A binder that approaches a β-strand flanked by helices and loops has several chemical problems to solve at once: backbone groups need hydrogen-bond partners, nonpolar patches need cover, and charges need either water or a counter-charge. The site considered here, on a universal stress protein from Burkholderiales, presents all of these to a 92-residue minibinder. Every structure and outcome described is computed, and none rests on a binding measurement.

Target sequence: MYKTILVPTDGTALSDKAISAAIQYASIHKGCKIIGMTVAEPLPLTQLETFTKSQESDYLSREHKIAEERVNRIAEQAKAAGVPFDTVILQSSKPHEEIVHAAAKYDCDCIFMASNGRKGLNKLFIGSETQKVLATTSIPVLVYR

Starting binder sequence: GLKRRYAFRGIDDSTSPEEDLIRVGNVLKTLRYVKEKGDKSIYSKEDLKEILKILKKDKKYMKKKVKEDPSKINKKVLKSVKKAIKVAKELL

Modelled complex:
């Protein structure tokens, strides 16, 4: 029985399957907690120094709003199901590193995640970020396709 | 429990200087955005305290790293960390 499940989301329908499964699991197994997370894209290095102040402001506002909406989707479902939860937003160009780090930081004993991210939705292929998580984490990963 | 955290991962031996510059640069720009717009919805007081704590550790780490390797990139990272500390303090 898992006690703390990390559920990364990138806002795709496939990640929604992982969210629903994690919440269903935690609703059945009392004491199970959900850590919902998203990794927001940073301003690219090539643009860190070239954006106008207006472009930076628009970018940051948009990225923050998108990240909040993604984790709020988890929070709303967990709350409706009476499941204990926390949510975390991180900013990084390497989502897989943050996922593995967060699992350790929050003492997660399982990760529920999609087989693919926002690019290359090929059901015959595991996405690169998911492959990297599988290669580097020591805890169980449930991959949804 | 904690409903939402905007978290920050500090600098250590596992990160490259280029990654460090991106991550610290983006935290600095987000802190400036929060200060300029007065948008308190992004960072809670607790988030700001944690970010400042991490940045102070990063400053100590980067001062040592610049002494050992005074490359342009390491100096840029240290400079960005110092700027981010200043803005984080102004918000607290």
């Amino acid at each position: 029985m898992y006690k703390t499940i990390l559920v990364p989301t990138d806002g795709t329908a496939l990640s929604d399957k992982a969210i629903s499964a994690a919440i269903q699991y935690a609703s059945i197994h009392k004491g199970c907690k959900i850590i919902g997370m998203t990794v927001a894209e940073p301003l690219p290095l090539t643009q860190l120094e070239t954006f106008t102040k207006s472009q930076e402001s628009d970018y940051l506002s948009r990225e923050h709003k998108i990240a909040e909406e993604r984790v709020n989707r988890i929070a709303e479902q967990a709350k409706a199901a009476g499941v204990p939860f926390d949510t975390v937003i991180l900013q990084s160009s390497k989502p897989h590193e943050e996922i593995v780090h967060a699992a350790a930081k929050y003492d997660c004993d399982c990760i529920f995640m999609a087989s693919n991210g926002r690019k290359g939705l090929n059901k015959l292929f595991i996405g690169s970020e998911t492959q990297k998580v599988l290669a580097t984490t020591s805890i169980p990963v449930l991959v949804y396709r | 429990g904690l409903k939402r955290r905007y978290a920050f991962r500090g600098i250590d031996d596992s990160t490259s200087p280029e990654e460090d510059l991106i991550r610290v640069g983006n935290v600095l720009k987000t802190l400036r955005y929060v200060k300029e717009k007065g948008d308190k919805s992004i960072y809670s007081k607790e988030d700001l305290k944690e970010i400042l704590k991490i940045l102070k550790k990063d400053k100590k780490y980067m001062k040592k790293k610049v002494k050992e390797d005074p490359s342009k990139i390491n100096k840029k990272v240290l400079k960005s960390v110092k700027k981010a500390i200043k803005v984080a303090k102004e918000l607290l």

At the start, the binder's first strand, K3 to A7, pairs with the target strand at T87 and I89. The binder's first helix lies across target P42, L43, L45 and L48 and reaches target L60. Each variant is built on the current lead, the best design so far, and compared with it. Substitutions always refer to the binder.

The first variant is K29L, in the first helix, where the lysine forms a salt bridge with target E56, packs against target L48 and hydrogen-bonds to its backbone. The substitution is predicted to improve binding and is carried forward. Leucine gives up the polar bonds and rests against target E56 and L60, while binder R23 gains a salt bridge to target E97. Covering nonpolar surface is probably worth more here than an exposed ion pair.

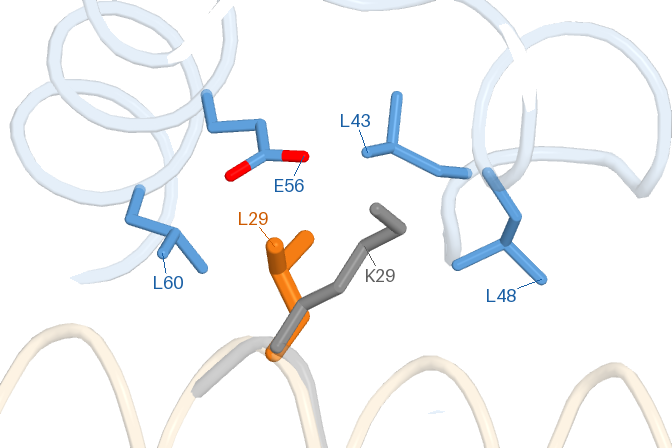
K29L beside target L48, E56 and L60, with the old side chain in gray, the new one in orange and target residues in blue. Each close-up shows one of several predicted models, with close polar atoms joined by dashes; the text goes by what most predictions agree on, which may be fewer bonds.

I22L alters a residue of the same helix that lies against target P42 and L45. Predicted binding is essentially unchanged, so isoleucine stays. Leucine keeps these contacts and adds target P44, suggesting that the patch accepts either aliphatic shape.

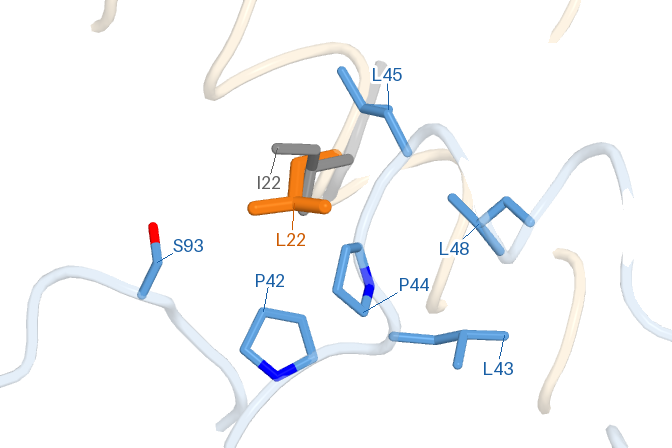
I22L with target P42, P44 and L45.

A7V/N26R changes strand and helix together. A7 pairs with the backbone of target I89 and touches target L90, while N26 nestles among target P42, L43 and Q91 and hydrogen-bonds to the L43 backbone. This variant is predicted to bind far more weakly. No reliable bound arrangement emerges. Both replacements are bulkier, so crowding is plausible, but neither can be singled out.

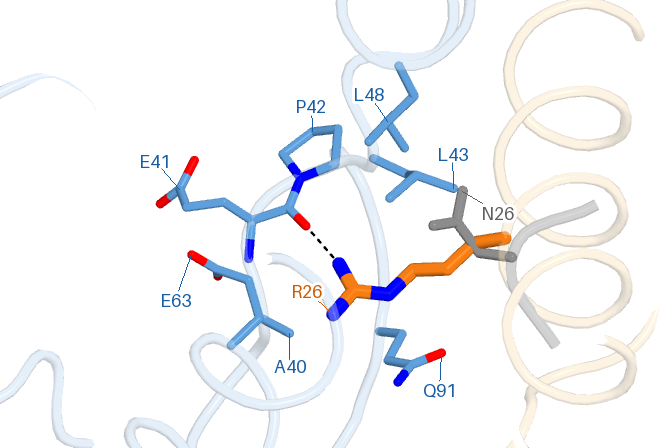
N26R amid target P42, L43 and Q91.

R5P falls in the middle of the binder strand, where the backbone of R5 bonds to target T87 and I89. It is expected to hurt. Proline only grazes target H64 and I89, the strand pairing shifts, and binder R4 loses its salt bridge to target E68. The likely cause is that proline has no amide hydrogen to donate and fits poorly into a regular strand.

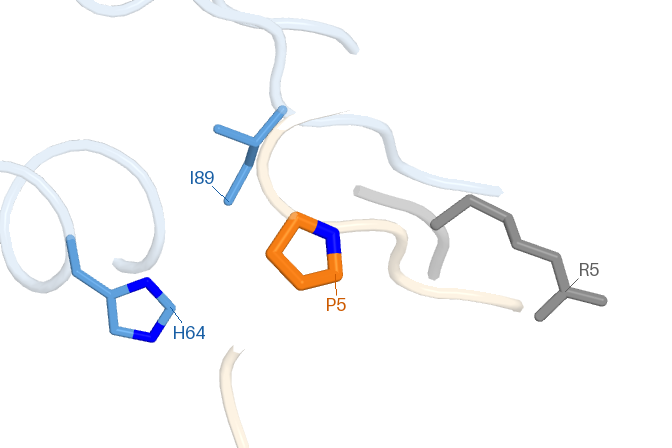
R5P near target H64 and I89, with the old binder superimposed on the new pose.

In the loop after the strand, R9T replaces an arginine that forms salt bridges with target E97 and E98 and lies against target H101. A much weaker binder is expected. Threonine makes only glancing contact, and the strand slips, again separating binder R4 from target E68. The arginine's reach and charge appear to anchor this end of the strand.

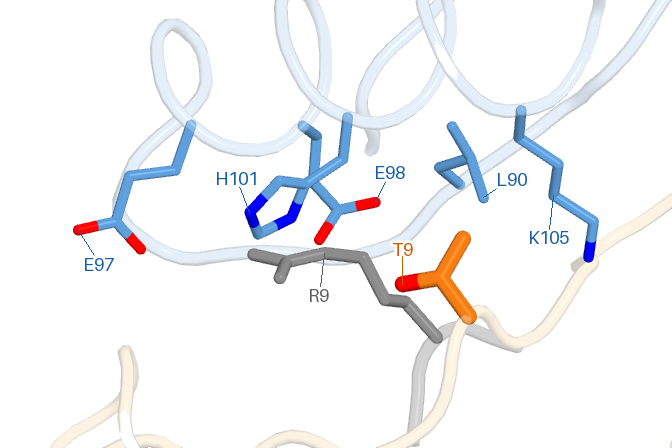
R9T with target E97, E98 and H101.

L2Q/S41T involves two loop residues at the margin: L2 brushes target F85, and S41 brushes target E68. The pair is predicted to bind more tightly and becomes the current lead. Glutamine settles against target F85, while threonine remains as marginal as serine. The new packing may contribute, although the two effects are not separated.

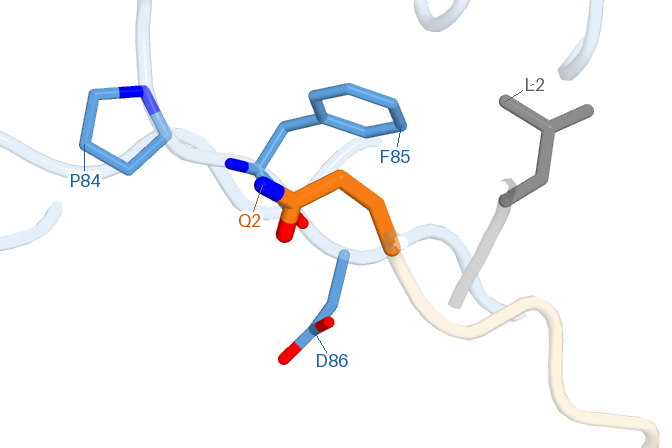
L2Q beside target F85 and D86, with the old binder overlaid on the new pose.

K3N changes a strand residue whose backbone bonds to target D86 and T87. No appreciable change in binding is predicted, and lysine is retained. Asparagine preserves the pairing with T87 and adds bonds to target F85 and D86, but binder Q2 no longer packs against F85. The gains and losses may simply cancel.

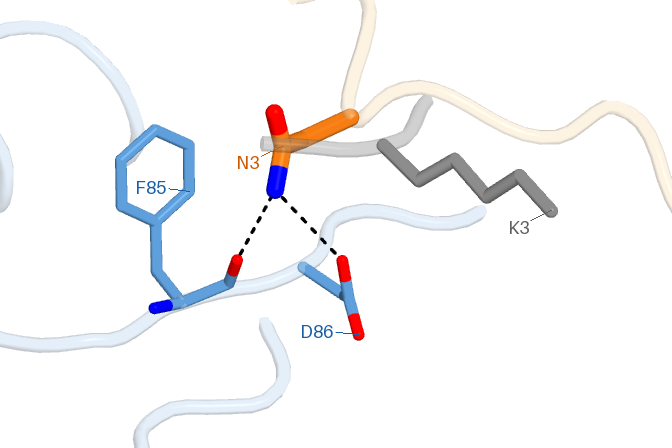
K3N next to target F85 and D86.

Y6W exchanges the strand's tyrosine, which lies against target H64, E68 and I89 and hydrogen-bonds to E68. The substitution is predicted to impair binding. Tryptophan retains the hydrogen bond and reaches target A67, but binder R4 loses contact with target I89, and binder R5 approaches the like charge of target K105. The larger ring may displace its neighbors.

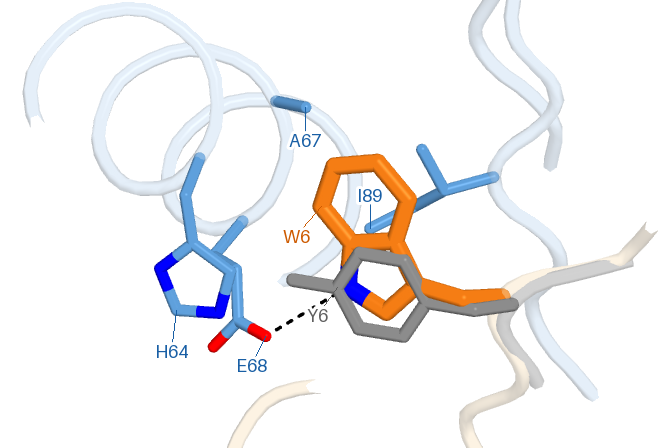
Y6W among target H64, A67, E68 and I89.

Further along the first helix, Y33E replaces a ring that rests on target S57 and L60. The variant is expected to bind about as well as the current lead and is not adopted. Glutamate touches the same residues and hydrogen-bonds to S57, so an aromatic ring seems dispensable here.

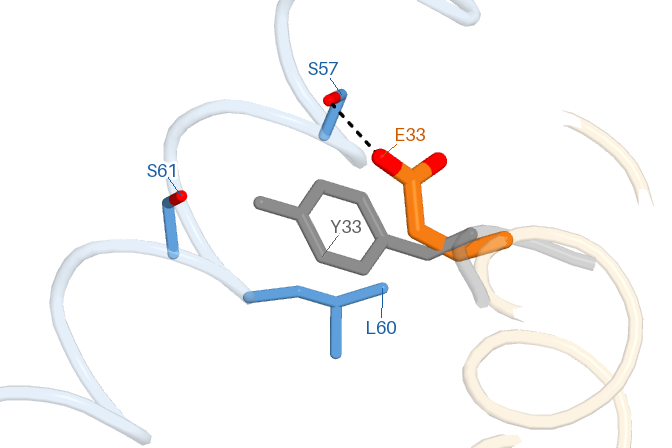
Y33E with target S57, L60 and S61.

Q2K/G25A combines a change at the glutamine lying on target F85 with one at a helix glycine that skims target L48. Predicted binding holds level, and neither is kept. Lysine finds no lasting partner, and alanine still only skims L48. Unless the two effects offset each other, packing on F85 is a minor contribution.

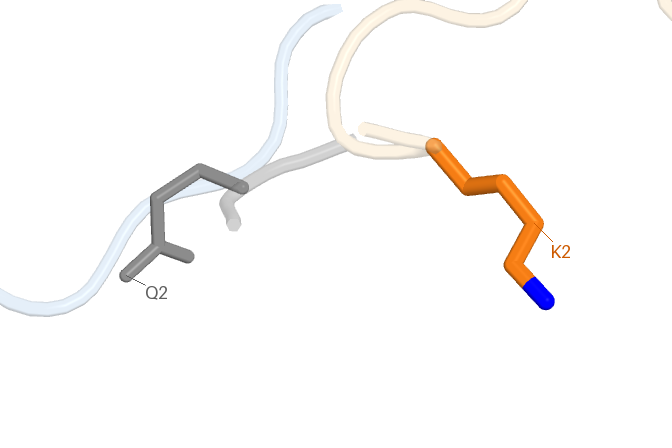
Q2K, with the old binder superimposed on the new pose and no target residue near enough to draw.

R4M/E19F replaces two charged residues. R4, in the strand, forms a salt bridge with target E68, hydrogen-bonds to target N72 and packs against target V71 and I89; E19, in the first helix, pairs with target K94. The combination is predicted to impair binding severely. Both new side chains keep the packing but lose the polar bonds, and binder K3 comes away from the target strand. Lost charge pairing is a likely cause, though the share of each substitution is unknown.

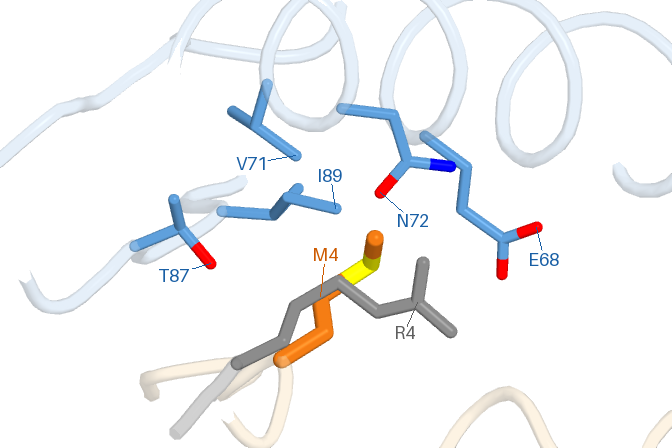
R4M with target E68, V71, N72 and I89.

R23E reverses the charge of a first-helix residue that, in the current lead, only lightly touches target E97 and E98. It is expected to weaken binding. Glutamate makes no persistent contact, and the pairing at the start of the binder strand shifts. Repulsion from the acidic pair probably matters even without close contact.

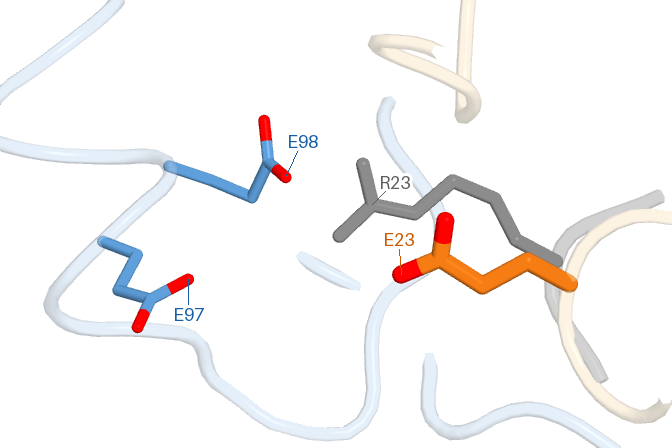
R23E near target E97 and E98.

M62Q lies in the binder's second helix, where the methionine has no sustained contact with the target. The substitution is expected to help and enters the current lead. Glutamine does not engage the target either, although the distant binder Q2 gains backbone bonds to target F85 and D86. Local contacts do not explain the result.

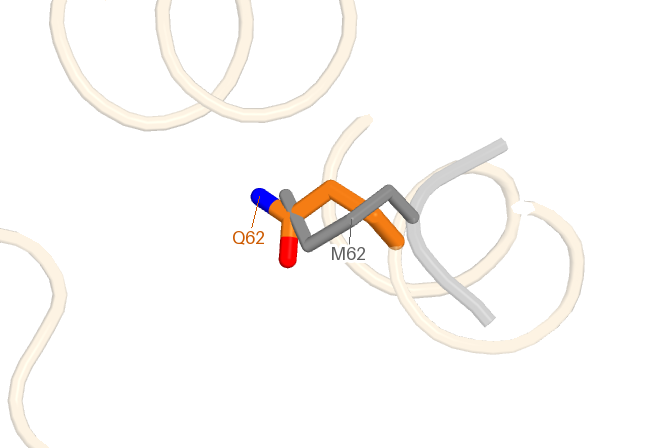
M62Q, with no target residue close enough to show.

N26D/I42A alters the asparagine that hydrogen-bonds to target Q91 and the L43 backbone, along with a loop isoleucine resting on target H64. Binding is predicted to be far weaker, and the model yields no dependable pose. Aspartate lacks asparagine's side-chain hydrogen-bond donor, and alanine offers less packing surface; either or both could be responsible.

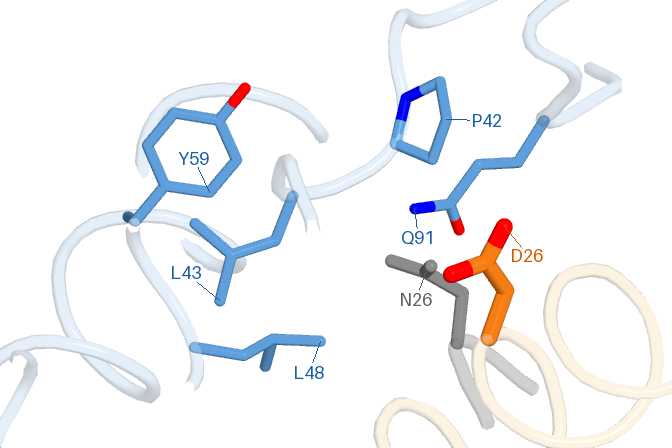
N26D among target P42, L43 and Q91.

L29Q revisits the helix position where leucine lies against target E56 and L60. This variant is expected to be a weaker binder. Glutamine hydrogen-bonds to E56 and touches target L48 but leaves L60. Like the original lysine, it offers a polar bond where nonpolar contact with L60 seems to be worth more.

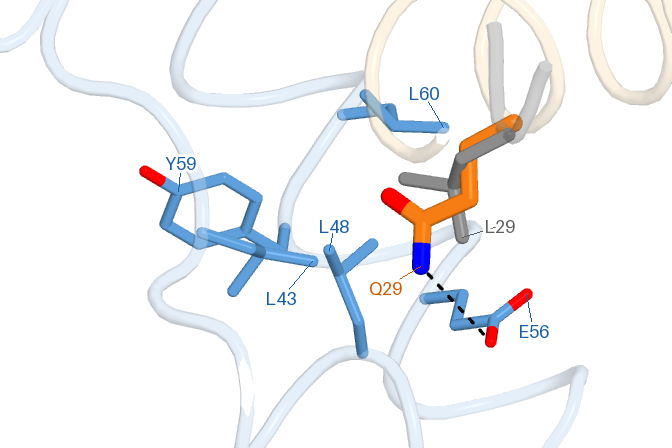
L29Q with target L48, E56 and L60.

A7W replaces the alanine that pairs with target I89 and touches target L90. The prediction is for weaker binding. Tryptophan makes only fleeting contact with target I89, L90 and K105, and the strand moves out of its former register. There seems to be too little room for the ring while the original pairing holds.

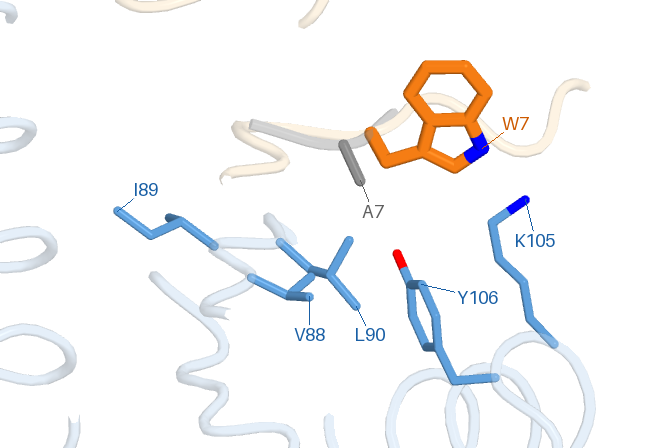
A7W near target I89, L90 and K105.

Y6L returns to the tyrosine that packs against target H64 and I89 and hydrogen-bonds to target E68. It is expected to hurt greatly. Leucine loses these side-chain contacts, making only a backbone bond to I89, and binder R5 parts from target T87. Together with the milder penalty for tryptophan, this suggests a site suited to an aromatic ring of tyrosine's size with a hydrogen-bond donor.

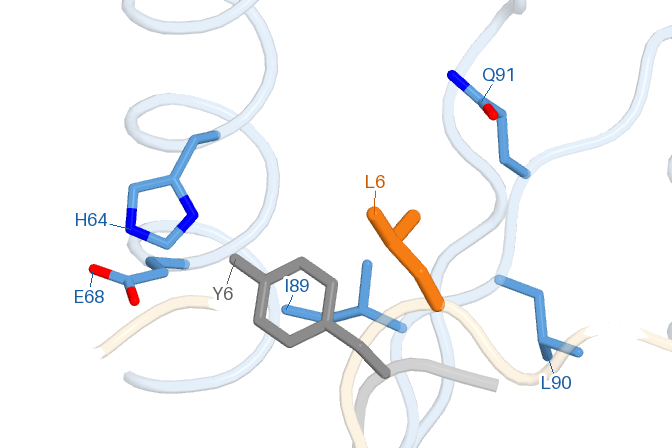
Y6L with target H64, E68 and I89.

The best design overall carries L2Q/K29L/S41T/M62Q. It is predicted to bind far more tightly than the starting design, and its interface is modelled with confidence.

Final binder sequence: GQKRRYAFRGIDDSTSPEEDLIRVGNVLLTLRYVKEKGDKTIYSKEDLKEILKILKKDKKYQKKKVKEDPSKINKKVLKSVKKAIKVAKELL

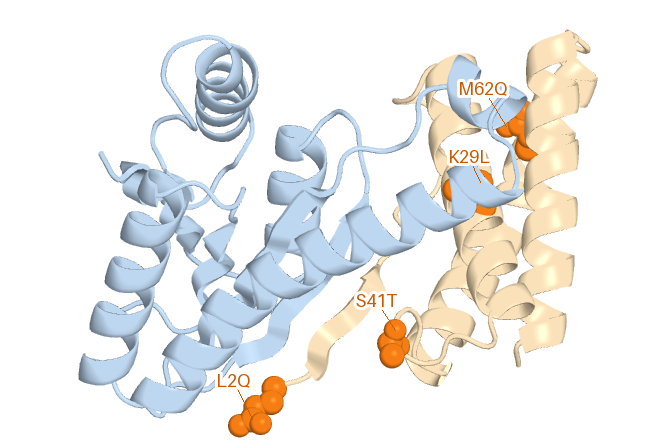
The whole final complex, with the target in pale blue, the binder in pale orange and side chains that differ from the start as orange spheres.

For this target, the predictions favor a binder strand held in register along target F85 to I89, with tyrosine at binder position 6 and a small residue at 7. They favor arginine at 9, supported by R23, opposite target E97 and E98. On the binder helix, they favor leucine at 29 against target L60, and accept isoleucine or leucine at 22 against target P42 and L45. Binder R4, facing target E68, and N26, bonded to target L43 and Q91, appear worth preserving, although each was changed only alongside another residue. Positions 3 and 33 tolerate the polar replacements tried. The predictions argue against proline within the strand, tryptophan at 6 or 7, leucine at 6, a short neutral residue at 9, a polar residue at 29, and negative charge facing the target's acidic pair.